# Side-chain substitutions in a minibinder against a PhnB-like domain

The target, a PhnB-like domain-containing protein from Rhodobacterales: MPIPYLHFQGHCAEALALYADIFGATDLQLMRYADAPDVDDTLRDPTRIIHGQLTLPDGVLMASDYPPGMTGDPQAAVSIMQVTDTLAEGRRIFAALAAGGAVVQDFGSTSFSRGFGMLRDRYGTHWMISVAAEDPLDATADA

The starting design, an 85-residue minibinder: MTKEEDAARFARRVIRAGRDATDERSVRRAAERAAREAPVPVEIQLVPIRVRKDGRPVTFVTVVGTLRFPDGSEELGVALVKLKQ

The predicted pose of the binder on its target:
């Protein structure tokens, strides 16, 4: 199973904390450059994360901040797709991620999905939120 | 020794064994040696980090060791190794 690895330039801790809250993480581990064993003193930044790991019910997400005083490539041309079982959950997740960010495609019905939207969150991560198709048996059980 | 101390010791061993590494393969060998010396099984992941400082390329390799303890708990030992050019 692929594991997404996200690169940030200083906001890794805040981003992973937000994702942990939105997606219901079962574990969140963060190590700061300042606390890392035997790291070069010039890199001991008190806020930047040398490694972050988020455990979700159905997966893992990893991230870090680039080392202090250095520049790496920003996140580009990749979106993380989150599928939800219900429209309400899709709307909730979309709104929570979009706060402080930029909406690329408003969350709404399409010809093939009850809810779909695209956004870039306030930390630069791109998301697609899509509601799974209704199970025909569940949708028509009482009909 | 605490689970956190075991994880930190793993990381320090990786850094010591990898101090002269010039490529990811050398870092992996350092991490594998450190894992063999650990008191519990360690799963290793390597993450190359390619950056620029003052326009010059700099490469690090983050070694993430997952220490698995008999009680089912896990701890992360994280080492940052700068590759020599």
């Amino acid at each position: 199973m692929p594991i997404p690895y996200l690169h940030f330039q200083g906001h890794c801790a805040e981003a992973l904390a937000l994702y942990a809250d939105i997606f219901g993480a079962t574990d969140l581990q963060l190590m700061r450059y300042a606390d890392a064993p035997d790291v070069d003193d010039t890199l001991r930044d008190p806020t930047r994360i040398i490694h972050g790991q988020l455990t979700l019910p159905d997966g893992v997400l990893m991230a870090s901040d680039y080392p202090p005083g250095m520049t790496g490539d920003p996140q580009a041309a990749v979106s993380i797709m989150q599928v939800t079982d219900t429209l309400a959950e899709g709307r909730r997740i979309f709104a929570a991620l979009a706060a402080g960010g930029a909406v690329v495609q408003d969350f709404g019905s399409t010809s093939f999905s009850r809810g779909f939207g695209m956004l870039r969150d306030r930390y630069g991560t791109h998301w697609m939120i899509s509601v799974a198709a209704e199970d025909p048996l569940d949708a028509t059980a009482d009909a | 020794m605490t689970k956190e101390e075991d994880a930190a010791r793993f990381a320090r061993r990786v850094i010591r064994a990898g101090r002269d590494a010039t490529d990811e393969r050398s870092v992996r060998r350092a991490a594998e040696r450190a894992a063999r010396e650990a008191p519990v099984p360690v799963e290793i992941q390597l993450v190359p980090i390619r950056v620029r400082k003052d326009g010059r390329p700099v490469t690090f390799v983050t070694v993430v060791g997952t220490l698995r303890f008999p009680d089912g708990s896990e701890e992360l030992g994280v080492a940052l190794v700068k590759l020599k050019q």

The site spanned strands of the target (Tyr5, His7, Gln29, Met31, Ile50, His51, Gln53, Met62, Ser64), helical residues Tyr33 and Leu43, and two loops, one carrying Pro37 and Asp38 and the other running from Tyr66 to Gly72. The binder laid its first helix against the Pro37 loop and spread three strands over the rest. All structures and changes in binding described here were computed, and none was measured. Every substitution was made in the binder, on the running best, which at first was the starting design.

Step 1. Leu80Val was predicted to weaken binding. From the binder's third strand, leucine had reached target Tyr33, Val39 and Ile50, whereas valine met only Ile50. Binder Arg12 gained a contact with target Pro37, but the shorter side chain at position 80 probably left too much of a hydrophobic patch uncovered.

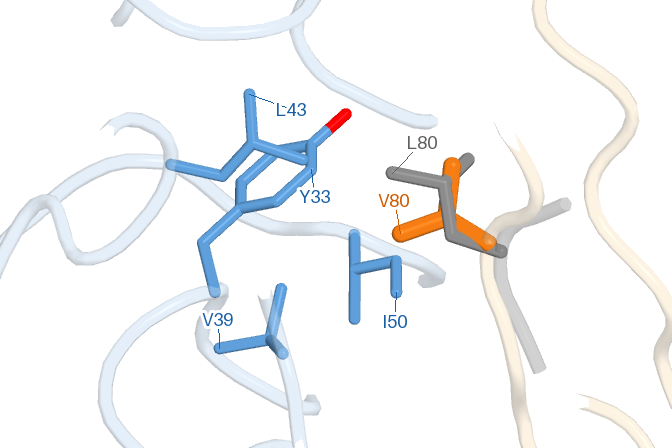
Leu80Val beside target Tyr33, Val39, Leu43 and Ile50, with the old side chain gray, the new one orange and the target's residues blue. Each close-up shows one of several predicted models, with close polar atoms joined by dashes; the text goes by what most predictions agree on, which may be fewer bonds.

Step 2. With Arg12Leu, Leu76Asn and Leu80Arg together, the modelled interface deteriorated sharply. Leu12, in the first helix, lay against target Pro37 instead of Asp38. Asn76, in the third strand, hydrogen-bonded to target Gln29 and Gln53, where leucine had simply packed. Arg80 bonded to target Tyr33 and the backbone of Ile50 but gave up Val39. Binder Ala11 and Val78 also lost their respective contacts with target Pro37 and Ile50. Polar groups must shed water to pair up, so the new bonds may not have repaid the lost packing.

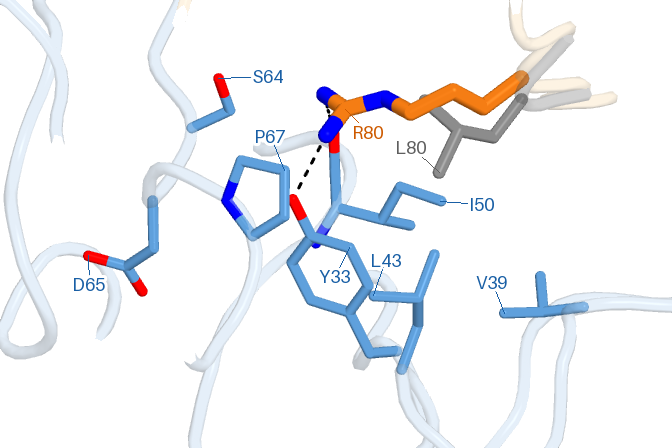
Leu80Arg with target Tyr33, Val39, Leu43, Ile50 and nearby residues.

Step 3. The combination of Gln45Glu, Leu76Phe and Leu80Ser ranked worse. In the first strand, Gln45 had only grazed target Ile3 and Met62, and glutamate found no lasting partner. Phe76 kept leucine's contacts with target Gln29 and Gln53, while Ser80 merely brushed Ile50. Lost reach at position 80 was a plausible cause, as in step 1, though the other substitutions could have contributed.

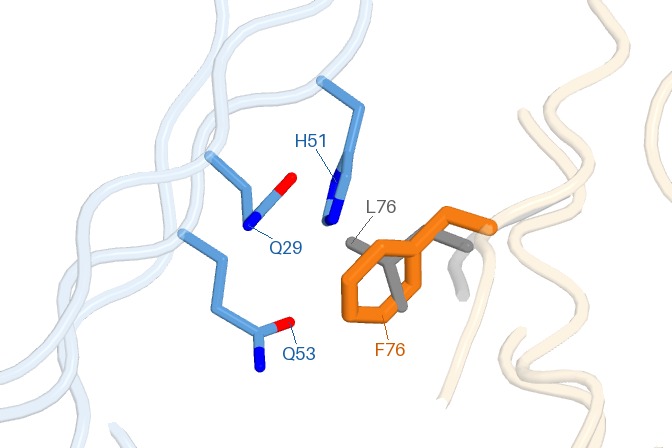
Leu76Phe with target Gln29, His51 and Gln53.

Step 4. Arg50Asp was predicted to be advantageous, and this design became the running best. Both the old and the new side chain, on the binder's first strand, made only glancing contact with target Tyr66 and Gly72. The charge was reversed, but the contacts offered no explanation for the gain.

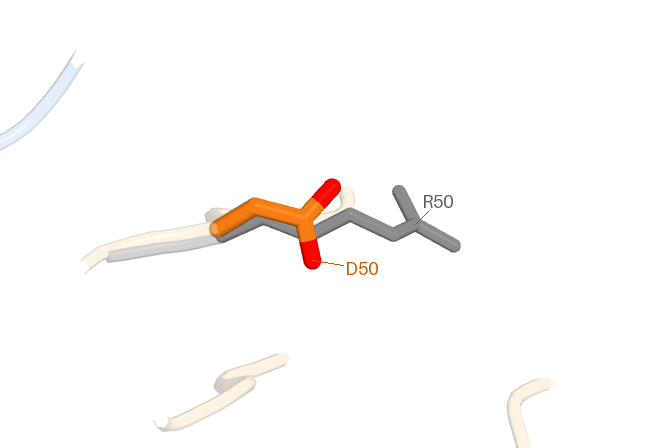
Arg50Asp, with no target residue close enough to be drawn.

Step 5. Arg12Asn was predicted to diminish binding. Arginine had rested against target Asp38, whereas asparagine scarcely reached either Asp38 or Pro37. Binder Ala11 lost Pro37 as well, although Leu80 gained contact with target Tyr33. Arginine's length, and perhaps its positive charge near an acidic residue, seemed to help seat the helix on this loop.

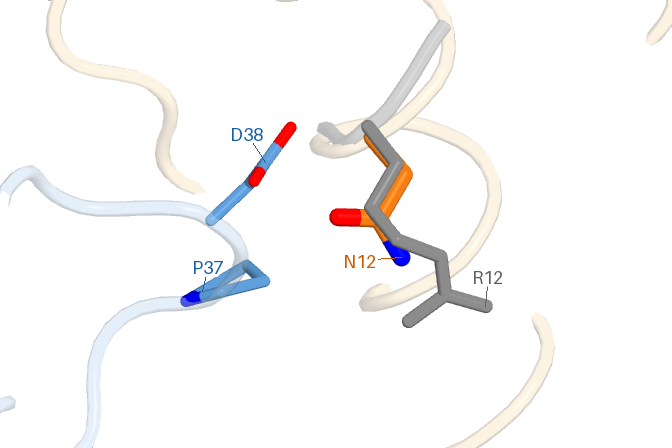
Arg12Asn with target Pro37 and Asp38.

Step 6. Val51Leu ranked worse. This first-strand valine had packed against target Tyr66, Met70 and Thr71, and leucine kept those partners while adding Pro67. Wider contact was therefore no guarantee of a better fit. The larger side chain may have crowded the loop, or suited the strand less well than β-branched valine.

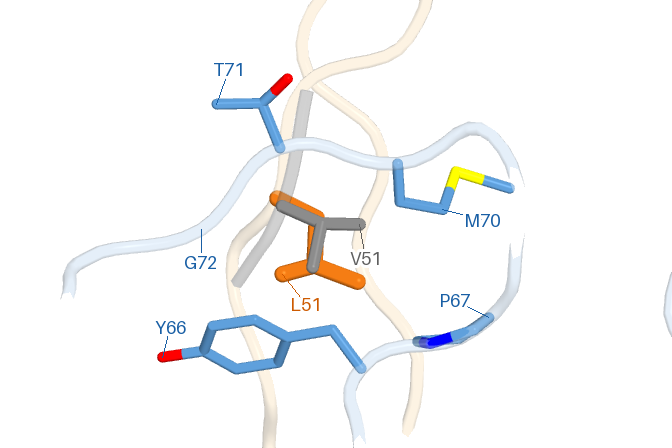
Val51Leu with target Tyr66, Pro67, Met70, Thr71 and Gly72.

Step 7. Asp50Ser, Arg52Gly and Val64Ile were together predicted to be highly damaging. Ile64, in the second strand, met target His51 just as valine had, but neither Ser50 nor Gly52 held a stable contact. The backbone hydrogen bond between binder residue 52 and target Thr71 disappeared, and binder Val51 and Lys53 came away from target Thr71 and Met70, respectively. Elsewhere, binder Arg12 shifted from target Asp38 to Pro37, and Leu80 gained Tyr33. Flexible glycine may have loosened the strand, although it was not tested alone.

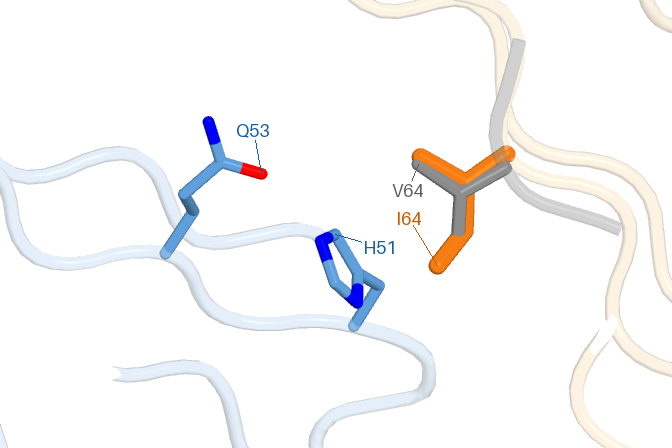
Val64Ile with target His51 and Gln53.

Step 8. With Gln45Leu, Val51Ala and Thr62Lys, the modelled interface improved, and all three joined Asp50 in the running best. Leu45 settled against target Met62, a hydrophobic partner that glutamine had hardly reached. Ala51 retained only target Met70. In the second strand, Thr62 had just skimmed target Ile50, whereas the longer lysine packed against it and hydrogen-bonded to its backbone and to target Tyr5 and Ser64. Binder Phe60 lost target Leu43, and Leu80 loosened from Ile50. The new contacts may have outweighed these losses, but no single substitution could be credited.

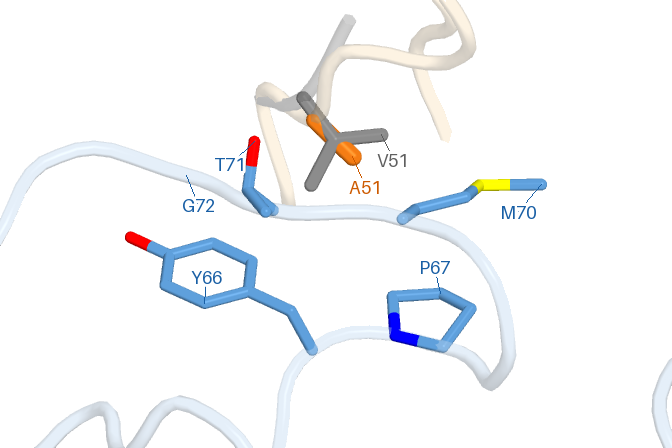
Val51Ala with target Tyr66, Pro67, Met70, Thr71 and Gly72.

Step 9. Ala8Ser, Ala51Lys and Leu80Phe ranked far worse as a set. Ser8, in the first helix, lost alanine's contact with target Pro37. Phe80 packed against target Tyr33, Leu43, Ile50 and Pro67, which leucine now touched only lightly. Lys51 still met target Met70, but binder Arg52 lost its backbone bond to Thr71 and Lys53 lost Met70. Binder Arg12 left target Asp38 and, along with Ile15, met Pro37. Added bulk may have shifted the binder, filling one patch at the expense of both loops.

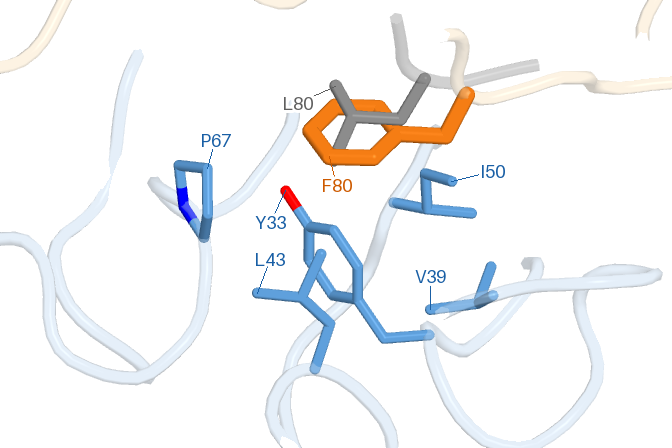
Leu80Phe with target Tyr33, Val39, Leu43, Ile50 and Pro67.

Step 10. Binding was predicted to weaken with Ala8Val, Lys62Arg and Val64Asn. Val8 stayed on target Pro37. Arg62 kept the bonds to target Tyr5 and the Ile50 backbone and packed more widely, but lost the bond to Ser64. Asn64 added a hydrogen bond to target His51. Around them, binder Val78 lost His51, Leu76 traded target Gln53 for His51, and Phe60 and Leu80 gained target Leu43 and Tyr33, respectively. The larger guanidinium group and the polar amide may have fitted this central region less well.

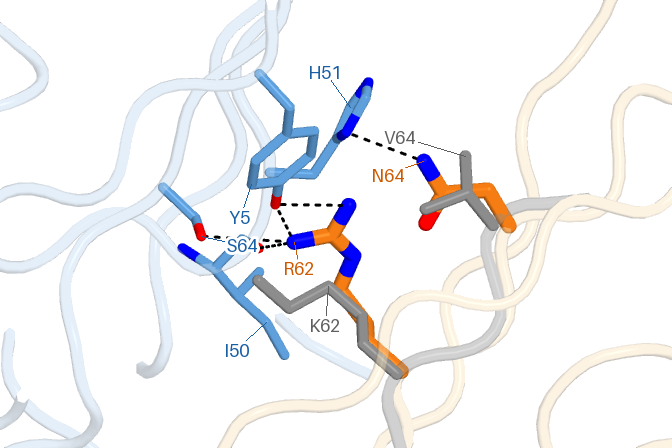
Lys62Arg and Val64Asn with target Tyr5, Ile50, His51 and Ser64.

Step 11. Val47Tyr was predicted to diminish binding greatly. Like valine at this first-strand position, tyrosine packed against target Tyr5, and it added a hydrogen bond to it. However, binder Ala11 lost target Pro37 and Leu76 lost Gln53. These losses elsewhere suggested that the ring was too large to fit without displacing the binder.

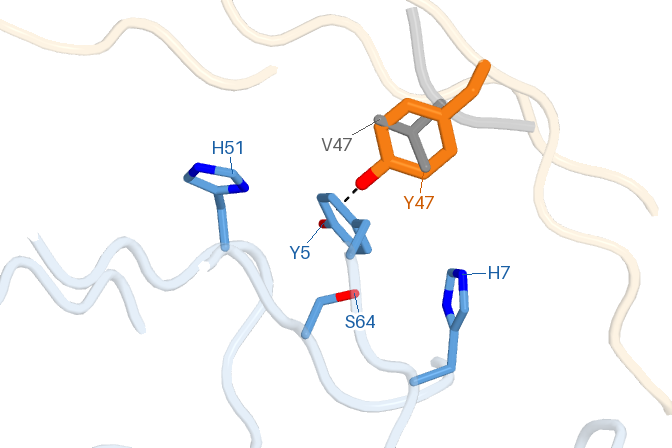
Val47Tyr with target Tyr5, His7, His51 and Ser64.

Step 12. The modelled interface deteriorated severely with Lys53Pro. Proline touched target Met70 as lysine had, so the contacts did not account for the result. Because proline restricts the backbone and lacks an amide hydrogen, it may have strained the first strand beside Arg52.

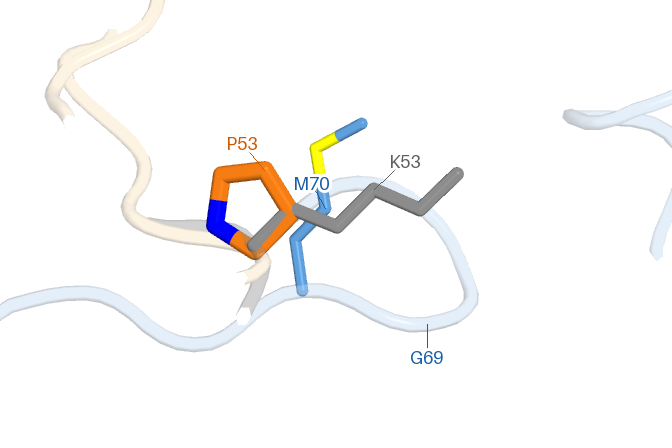
Lys53Pro with target Gly69 and Met70.

Step 13. Ile15Leu was predicted to be tolerated, with no clear gain, and the running best kept isoleucine. Both isomers packed from the first helix against target Asp38, which suggested that the position of the branch mattered little here.

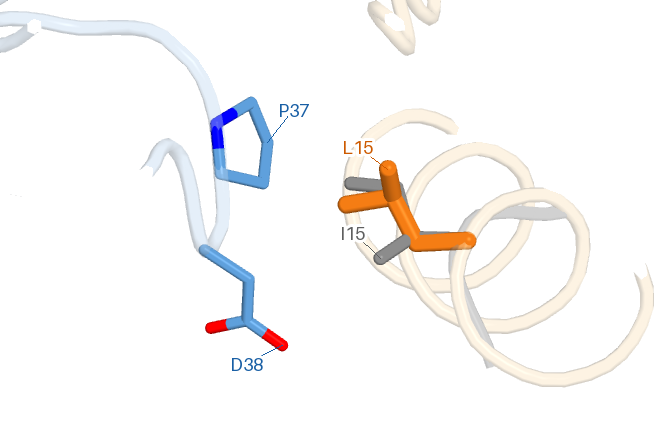
Ile15Leu with target Pro37 and Asp38.

Step 14. A design bearing Ala8Phe, Val47Gln and Lys62Thr ranked about level with the running best and was not carried forward. Phe8 remained on target Pro37 and Gln47 on Tyr5, while Thr62 gave up all of lysine's hydrogen bonds and only grazed target Ile50. Binder Ile15 gained target Pro37, and Leu80 gained Tyr33. Either the lysine's bonds were worth less than they appeared, or the other changes made up for them.

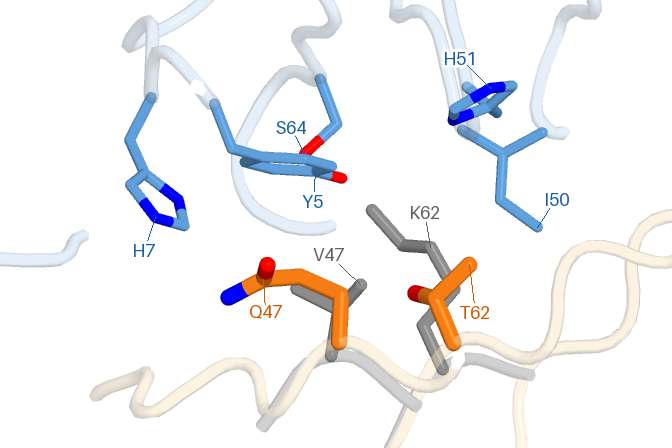
Lys62Thr and Val47Gln with target Tyr5, His7, Ile50, His51 and Ser64.

Step 15. Leu80Val, now made in the later running best, was predicted to be damaging. Leucine had lain loosely near target Tyr33, Leu43, Ile50 and Pro67, while valine packed against Ile50 alone. The agreement with step 1 suggested that even light coverage of the wider patch was useful.

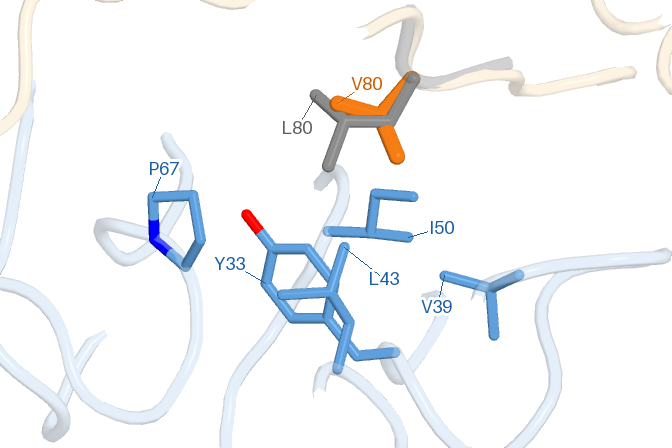
Leu80Val with target Tyr33, Val39, Leu43, Ile50 and Pro67.

Step 16. Val47Ile, Ala51Met and Arg52Leu were jointly predicted to weaken binding considerably. Ile47 stayed on target Tyr5, Met51 added Pro67 to its contact with Met70, and binder Phe60 regained target Leu43. Leu52, however, lost the backbone bond to target Thr71 and made only faint contact with it. That bond involved no side chain directly, so the new residues at 51 and 52 may have broken it by shifting the strand.

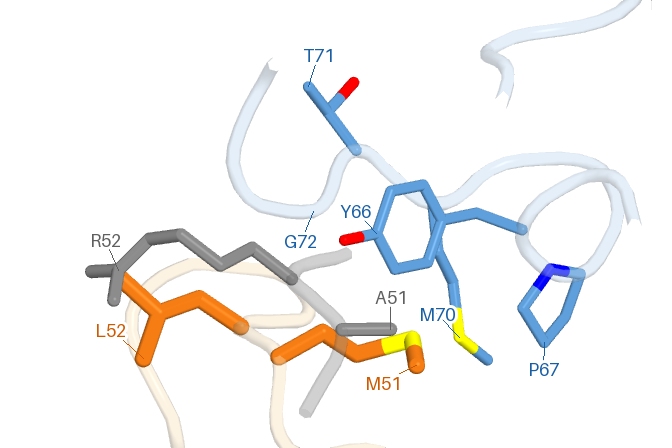
Ala51Met and Arg52Leu with target Tyr66, Pro67, Met70, Thr71 and Gly72.

The best design overall was that of step 8, carrying Gln45Leu, Arg50Asp, Val51Ala and Thr62Lys. It ranked better than the starting design, and its interface was predicted with confidence.

Its sequence: MTKEEDAARFARRVIRAGRDATDERSVRRAAERAAREAPVPVEILLVPIDARKDGRPVTFVKVVGTLRFPDGSEELGVALVKLKQ

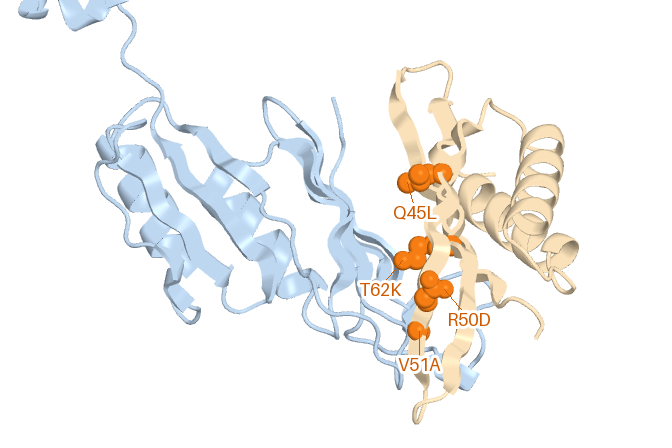
The whole final complex, with the target pale blue, the binder pale orange and the side chains that differ from the start shown as orange spheres.

Against this target, the predictions favored a first strand lying undisturbed along the Tyr66 to Gly72 loop, with a small residue at binder position 51, Arg52 bonded through its backbone to target Thr71, and Lys53 on target Met70. Every design that lost the Thr71 bond ranked far worse, though each carried several substitutions. Aspartate was preferred to arginine at position 50, for no evident reason. In the helix, the predictions favored arginine at 12 against target Asp38 and accepted either isoleucine or leucine at 15.

Across the sheet, they favored moderately sized hydrophobic side chains: valine at 47 on target Tyr5, and leucine at 80 near target Tyr33 and Ile50. Binder Ile49, Phe60, Val64, Leu76 and Val78 supplied further packing, though none was tested alone. Leu45 on target Met62 and Lys62 reaching target Tyr5 and Ser64 were supported only as part of a combination. The predictions argued against tyrosine at 47, longer side chains at 51, proline at 53 and shorter side chains at 12 or 80, and against accepting a new hydrogen bond at the cost of existing packing.